**Biochemist:** The target is Enterocin A Immunity from Streptococcus: MLFTKNRKKRDEYYQQIDRIYNNDSIIISSKLREELLTSAKGLQKGDQISYLAFKLYPFVCDEVLKNKSDELISFKKYLEKTRWKYYWGSVVRA

The starting nanobody is: EVQLVESGGGLVQPGRSLTLSCAASGFTDGTIVDGWYRQAPGKQRELVAAIGRDRTIYADSVKGRFTISRDNAKNSIYLQMNSLRPEDTALYYCARIIFNPYRSNKVYWGQGTQVTVSS

Co-folded model of the target and the binder:
């Protein structure tokens, strides 16, 4: 149960990145492209999703300011929700 | 650099109320979560309550009795403690946690204010 649930959330994170990285209908900067790959590599290494989302979020925010595509805005919202768990963990363990 | 100064602690009888205040100063760059933590003799420091932009959280032992609030204009954080119990006796710390994705996160602590609940 726990491993299956964790795998589904990790698959979702990868799919969210893939949806942006491989979507020919949106143009993203080379910087965001690099950061998406860095995040995917972190996922492969087993880094926590909420931490990865925390790190990636500002780059997506910058990109949305340049290009207000629905896909980028939706991705930004996903990352915003996902990164909150990192804050929660850090606060509790402080 | 951030500095935090707690006040409002004291000796009170069970069932009474206290308000703790935390005055924050200094420049911050990043996302802020502020919290109150407490440490009783011989125990580890524990989270009491925390407040962020759009969320508050409470330890189960204080839910319904304690309320955290933040006044951003005064850069101050408050803990209203109602229905105090002897087990709430502890040194209470204000903390500010700054999350910055470009740099290491930082935690700033106050020196603490003592709350003693005794008959």
């Amino acid at each position: 149960m726990l491993f299956t649930k964790n795998r589904k959330k990790r698959d979702e994170y990868y799919q969210q990145i893939d949806r942006i990285y491989n979507n020919d209908s949106i143009i993203i900067s080379s910087k965001l492209r690099e950061e998406l790959l860095t995040s995917a590599k972190g996922l492969q290494k087993g880094d926590q999703i909420s931490y990865l989302a925390f790190k990636l979020y500002p780059f997506v925010c910058d990109e949305v300011l340049k290009n207000k595509s629905d896909e980028l805005i939706s991705f930004k919202k996903y990352l915003e929700k996902t990164r909150w768990k990192y804050y929660w963990g850090s606060v509790v363990r402080a | 650099e951030v500095q935090l100064v707690e006040s409002g602690g004291g000796l009170v009888q069970p069932g009474r109320s206290l308000t703790l205040s935390c005055a924050a100063s200094g420049f911050t760059d990043g996302t802020i979560v502020d919290g109150w933590y407490r440490q009783a003799p011989g125990k580890q420091r524990e989270l009491v309550a925390a407040i962020g932009r759009d969320r508050t959280i409470y330890a189960d032992s204080v839910k319904g009795r304690f309320t955290i609030s933040r006044d951003n204009a005064k850069n101050s954080i408050y803990l209203q403690m109602n229905s105090l119990r002897p087990e709430d006796t502890a040194l209470y710390y204000c903390a500010r946690i700054i999350f910055n994705p470009y740099r290491s996160n930082k935690v700033y602590w106050g020196q603490g204010t003592q709350v003693t609940v005794s008959s």

**Structural biologist:** Every structure and binding effect here is computed, not measured.

**Biochemist:** The first step is R53G/D54F in CDR2, numbering sequentially along each chain. Does it bind worse than the start?

**Structural biologist:** The start has no reliable pose, so its contacts are unknown. The variant is predicted to bind better and becomes the incumbent. Binder Gly53 grazes target Trp84, while binder Phe54 makes no stable contact. Removing the bulky arginine may let the loop settle, though neither edit is tested alone.

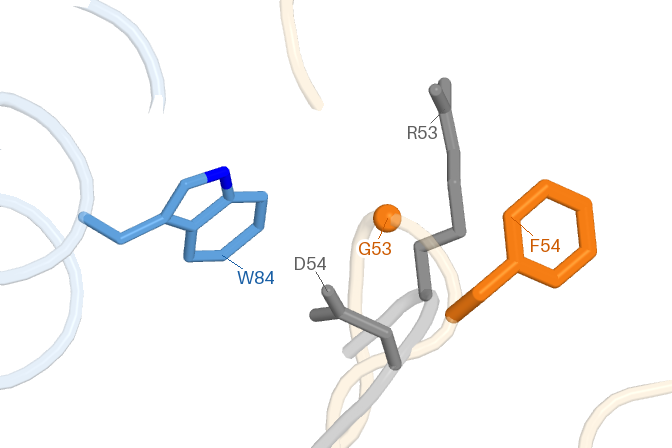
R53G/D54F near target Trp84, with old side chains gray, new ones orange and target residues blue. Here and below, any dashes link polar atoms that lie close in one sampled model; the discussion ignores those that don't recur across predictions.

**Biochemist:** T31D/G53A changes that glycine and CDR1's Thr31, which rests on target Tyr87. The consequence?

**Structural biologist:** Decline, as predicted binding goes. Asp31 hydrogen-bonds to target Tyr87 and forms a salt bridge with target Arg83. But binder Arg55 loses its bridge to target Glu80, and binder Phe99 leaves target Tyr86. Those losses may outweigh the gains.

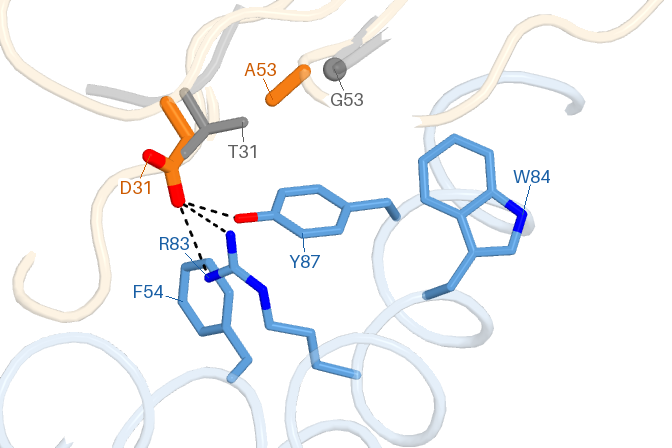
T31D/G53A with target Arg83, Trp84 and Tyr87.

**Biochemist:** T31Y/R55Y replaces the same threonine and Arg55, which pairs with target Glu80 and lies against target Trp84 and Trp88. Does binding drop?

**Structural biologist:** Yes, predicted binding drops sharply, and no reliable pose remains. Two rigid rings may fit poorly here, and tyrosine cannot replace arginine's charge.

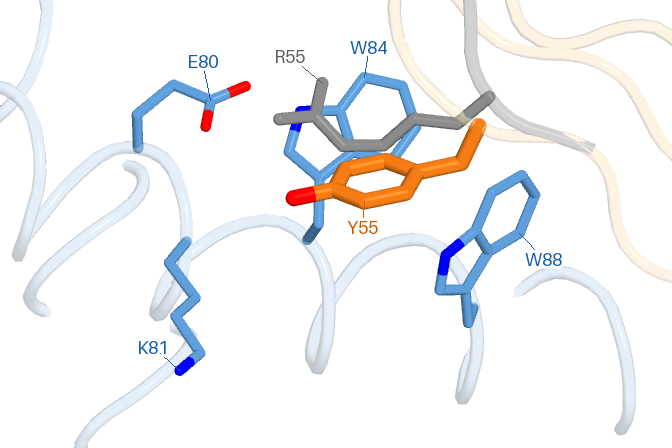
R55Y overlaid on the earlier pose, with target Glu80, Trp84 and Trp88.

**Biochemist:** In CDR3, Asn100 brushes target Phe54 and Asn105 hydrogen-bonds to target Tyr86. Is N100Q/N105S worse than the incumbent?

**Structural biologist:** Yes, it is expected to bind worse. Both side chains stay polar but change their reach. Without a dependable pose, the cause is unclear.

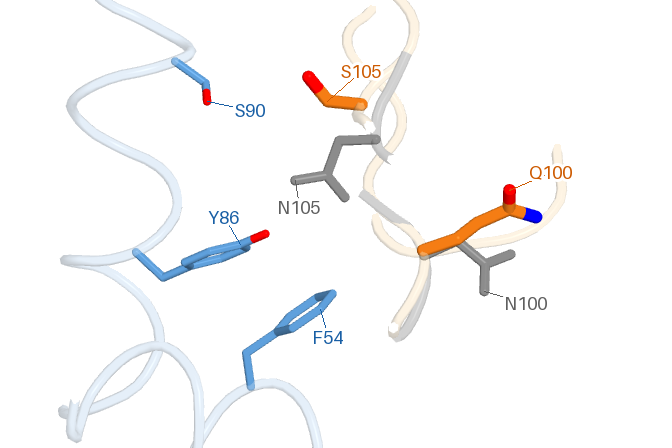
N100Q/N105S with target Phe54, Tyr86 and Ser90.

**Biochemist:** G53F/N100R changes residues that lightly touch target Trp84 and Phe54, respectively. Your verdict?

**Structural biologist:** Decline, predicted to be large. The binder cannot be placed with confidence, perhaps because one or both larger side chains lack room.

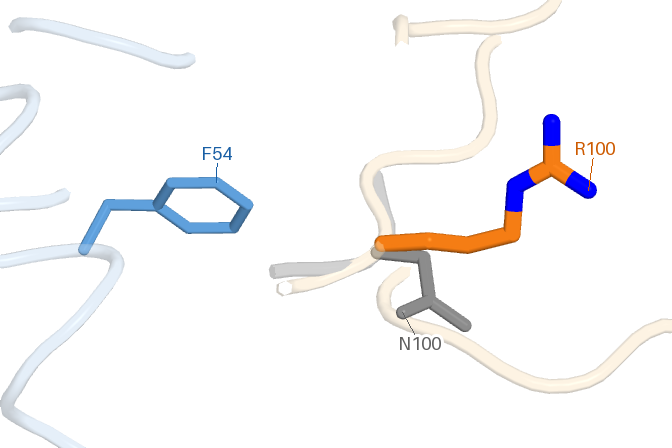
N100R overlaid on the earlier pose, with target Phe54.

**Biochemist:** R55K/I97F changes the salt-bridging arginine and CDR3's Ile97, which contacts target Val91. Does binding drop?

**Structural biologist:** No, predicted binding climbs, and both edits are kept. Phe97 reaches target Val91 and Ala94, while binder Lys55 only skims target Trp88, without the salt bridge. Binder Thr31 gains target Trp84, and binder Tyr102 gains target Pro58. Broader nonpolar packing may more than repay the lost charge pair.

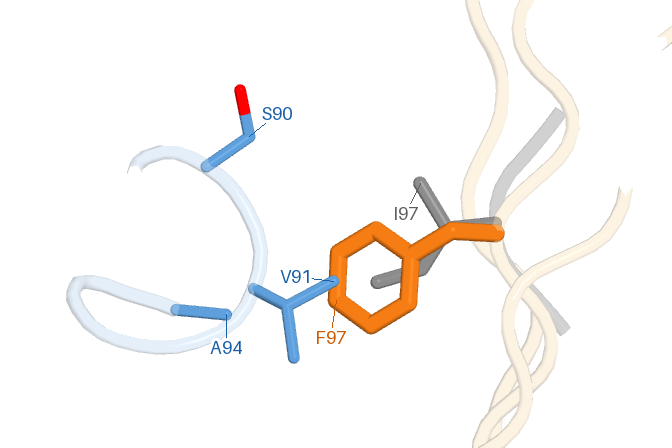
I97F with target Ser90, Val91 and Ala94.

**Biochemist:** G53Y/F97L replaces that new ring and the glycine beside target Trp84. Is this a worse binder?

**Structural biologist:** Yes, far worse in the prediction. Tyr53 meets target Glu80, and Leu97 keeps target Val91 but loses Ala94. Binder Thr31 and Val33 shift off target Trp84, and binder Leu47 loses target Val91. This suggests a poorer seating, despite some fresh contacts.

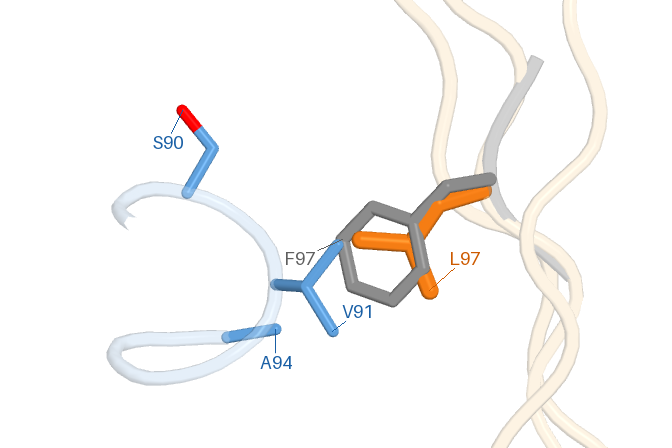
F97L with target Val91 and Ala94, the old binder overlaid on the new pose.

**Biochemist:** How would you sum up F99I/P101N in CDR3?

**Structural biologist:** Phe99 nestles among target Phe54, Tyr86, Tyr87 and Ser90. Pro101 sits against target Phe54, Lys55 and Pro58, with a backbone hydrogen bond to that lysine. The prediction is a steep decline, with no trustworthy pose. Losing aromatic packing, proline's rigidity or both could unseat the loop.

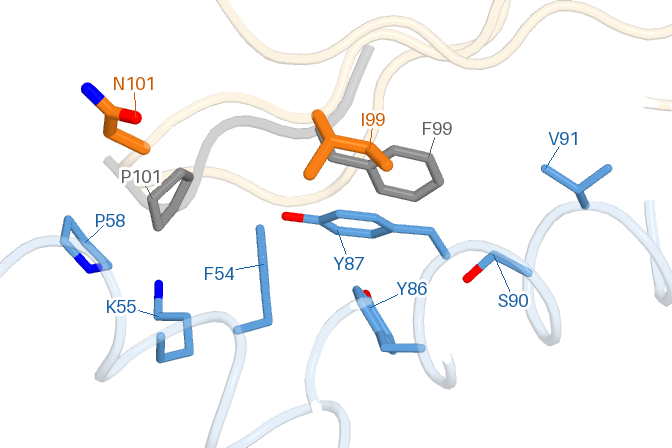
F99I/P101N overlaid on the earlier pose, with target Phe54, Lys55, Pro58, Tyr86 and Tyr87.

**Biochemist:** F97Y/F99Q alters the ring on target Val91 and Ala94 and the one in that aromatic cluster. Does binding fall?

**Structural biologist:** Yes, computed binding falls a long way, and the pose is uncertain. Both edits add polarity at largely nonpolar contacts, where shedding water would probably be costly.

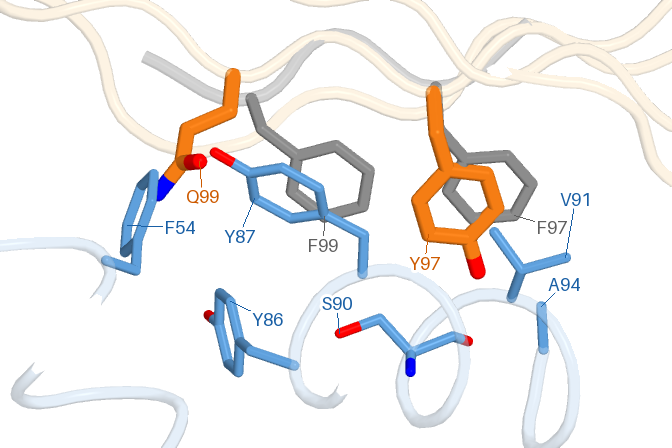
F97Y/F99Q overlaid on the earlier pose, with target Phe54, Tyr87, Val91 and Ala94.

**Biochemist:** Binder Thr31 touches target Trp84 and Tyr87, and CDR2's Ile57 touches target Trp88. Is T31V/I57W worse than the incumbent?

**Structural biologist:** No, it is predicted to bind better and takes over. Val31 keeps both contacts, with a methyl replacing the hydroxyl. Trp57 spans target Trp88 and Val92, and binder Ala50 now meets target Trp88 too. Either edit could improve the hydrophobic fit along this helix.

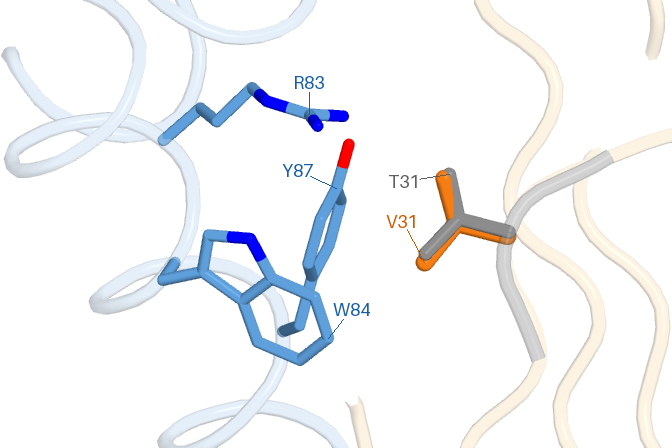
T31V with target Arg83, Trp84 and Tyr87.

**Biochemist:** N100E/Y102E changes the asparagine grazing target Phe54 and the CDR3 tyrosine against target Pro58 and Phe59. In a word?

**Structural biologist:** Decline, and a large one in the model. Glu100 still only grazes target Phe54, and Glu102 finds no lasting partner. Lost ring packing is a plausible cause, though the added negative charge may contribute.

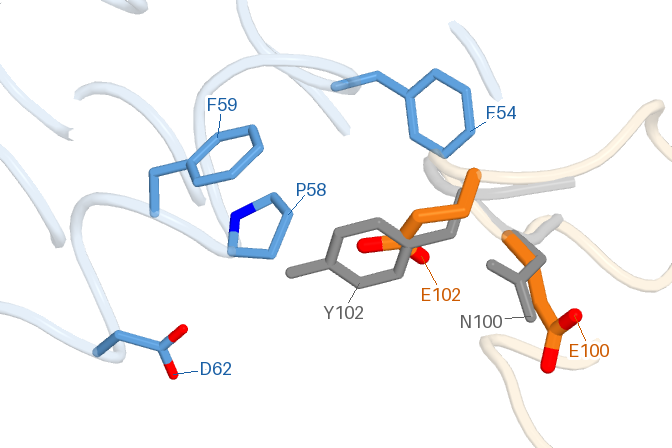
N100E/Y102E with target Phe54, Pro58, Phe59 and Asp62.

**Biochemist:** G52S/P101G replaces a CDR2 glycine skimming target Trp84 and Trp88, plus the proline on target Phe54, Lys55 and Pro58. Does binding drop?

**Structural biologist:** Yes, it is predicted to drop steeply, leaving no convincing pose. Gly101 probably loosens CDR3 and removes packing surface, while Ser52 may crowd the target's tryptophans.

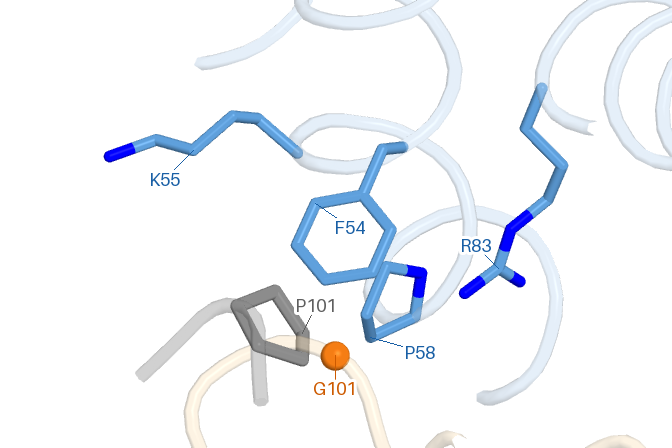
P101G with target Phe54, Lys55 and Pro58.

**Biochemist:** Binder Val31 lies on target Trp84 and Tyr87, while CDR3's Ser104 has no regular partner. Is binding worse after V31I/S104P?

**Structural biologist:** Yes, modelled binding is worse. Ile31 touches the same residues and Pro104 gains none, so the contacts don't explain it.

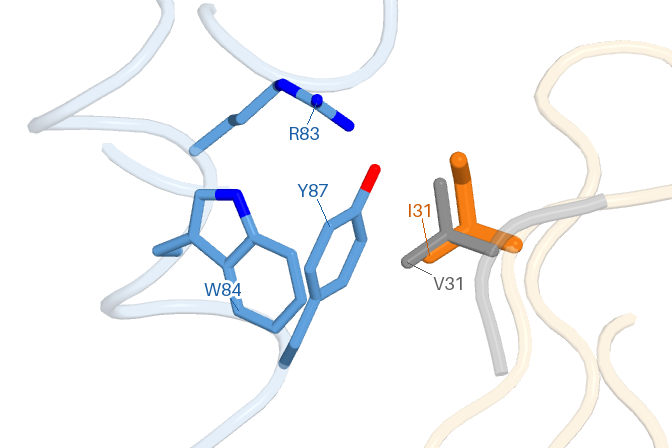
V31I with target Arg83, Trp84 and Tyr87.

**Biochemist:** Binder Phe54 has no stable contact, and binder Asn105 hydrogen-bonds to target Tyr86. A verdict on F54D/N105L?

**Structural biologist:** Improvement, by prediction, making this the incumbent. Neither new residue holds a target contact, though binder Lys55 now settles against target Trp88. The reason is unclear, but that hydrogen bond appears dispensable. Binder position 54 is back to its starting aspartate.

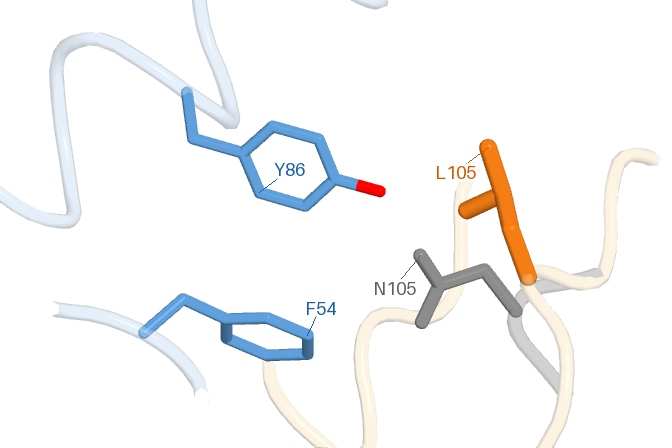
N105L with target Phe54 and Tyr86.

**Biochemist:** F97Y/F99A changes the rings lying on target Val91 and Ala94 and in the target's aromatic cluster. Does binding fall at this step?

**Structural biologist:** Yes, predicted binding falls heavily, without a reliable pose. Alanine would leave most of Phe99's space empty, though Tyr97's hydroxyl may also hurt.

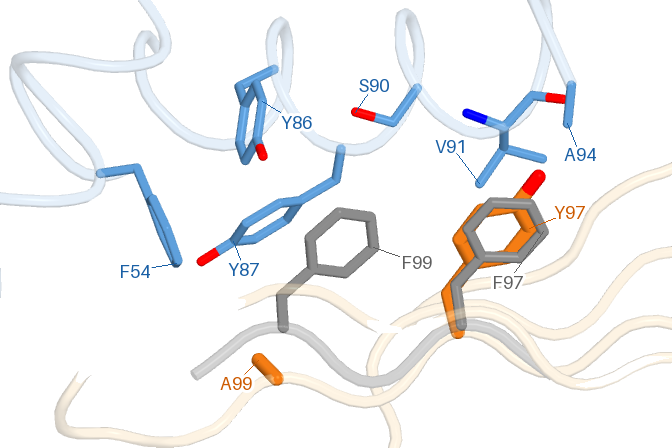
F97Y/F99A overlaid on the earlier pose, with target Phe54, Tyr87, Val91 and Ala94.

**Biochemist:** CDR2's Ile51 just reaches target Trp88, and binder Phe97 covers target Val91 and Ala94. Is I51S/F97W a worse binder?

**Structural biologist:** No, it is predicted to bind about the same, so the incumbent stays. Ser51 keeps the light touch, Trp97 adds target Ser90, and binder Phe99 gains target Val91. However, binder Lys55 loses target Trp88, and binder Trp109 loses target Ala94. Gains and losses may cancel.

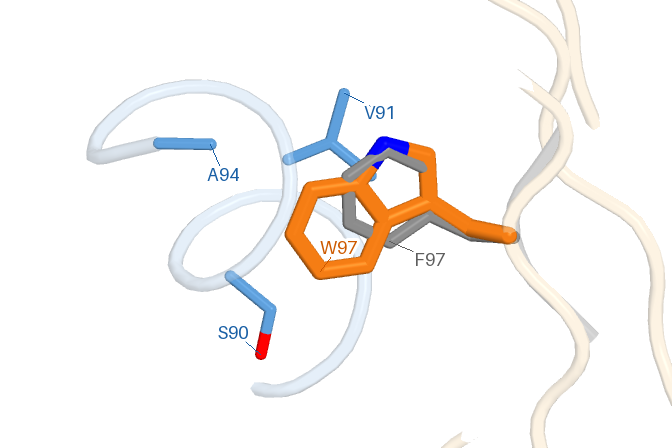
F97W with target Ser90, Val91 and Ala94.

**Biochemist:** Which design comes out best overall?

**Structural biologist:** The one carrying T31V/R53G/R55K/I57W/I97F/N105L. It has a confidently modelled interface and is predicted to bind far better than the start: EVQLVESGGGLVQPGRSLTLSCAASGFTDGVIVDGWYRQAPGKQRELVAAIGGDKTWYADSVKGRFTISRDNAKNSIYLQMNSLRPEDTALYYCARFIFNPYRSLKVYWGQGTQVTVSS

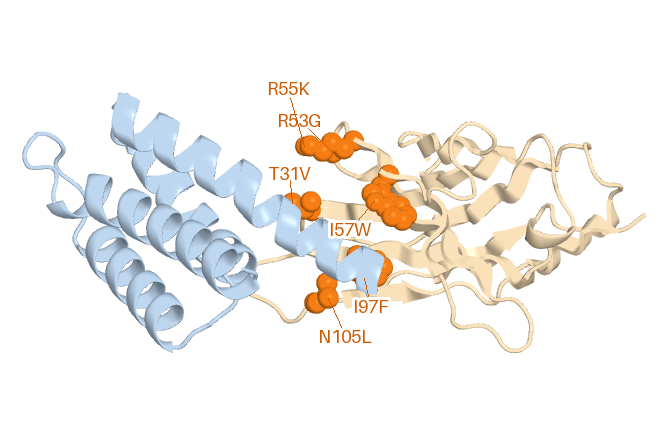
The final complex, target pale blue and binder pale orange, with side chains that differ from the start as orange spheres.

**Biochemist:** What does this target want from a binder?

**Structural biologist:** The predictions favor broad hydrophobic and aromatic packing across its helices. In CDR3, they favor aromatic Phe99 among target Phe54, Tyr86 and Tyr87, rigid Pro101 against target Phe54, Lys55 and Pro58, and Tyr102's ring on target Pro58. Binder position 97 suits phenylalanine over target Val91 and Ala94, with tryptophan apparently tolerated.

In the other loops, compact Val31 and Val33 share target Trp84, while large Trp57 covers target Trp88 and Val92, with binder Ala50 and Lys55 also against that tryptophan. The framework helps too: Tyr37 hydrogen-bonds to target Val91's backbone, Leu47 contacts target Val91 and Val92, and Trp109 meets target Ala94.

Because the edits come in pairs, individual preferences remain inferences. Still, the predictions favor keeping binder positions 52 and 53 as glycine, and avoiding smaller or polar replacements for the CDR3 rings. They give no reason to sacrifice packing for an extra salt bridge or hydrogen bond.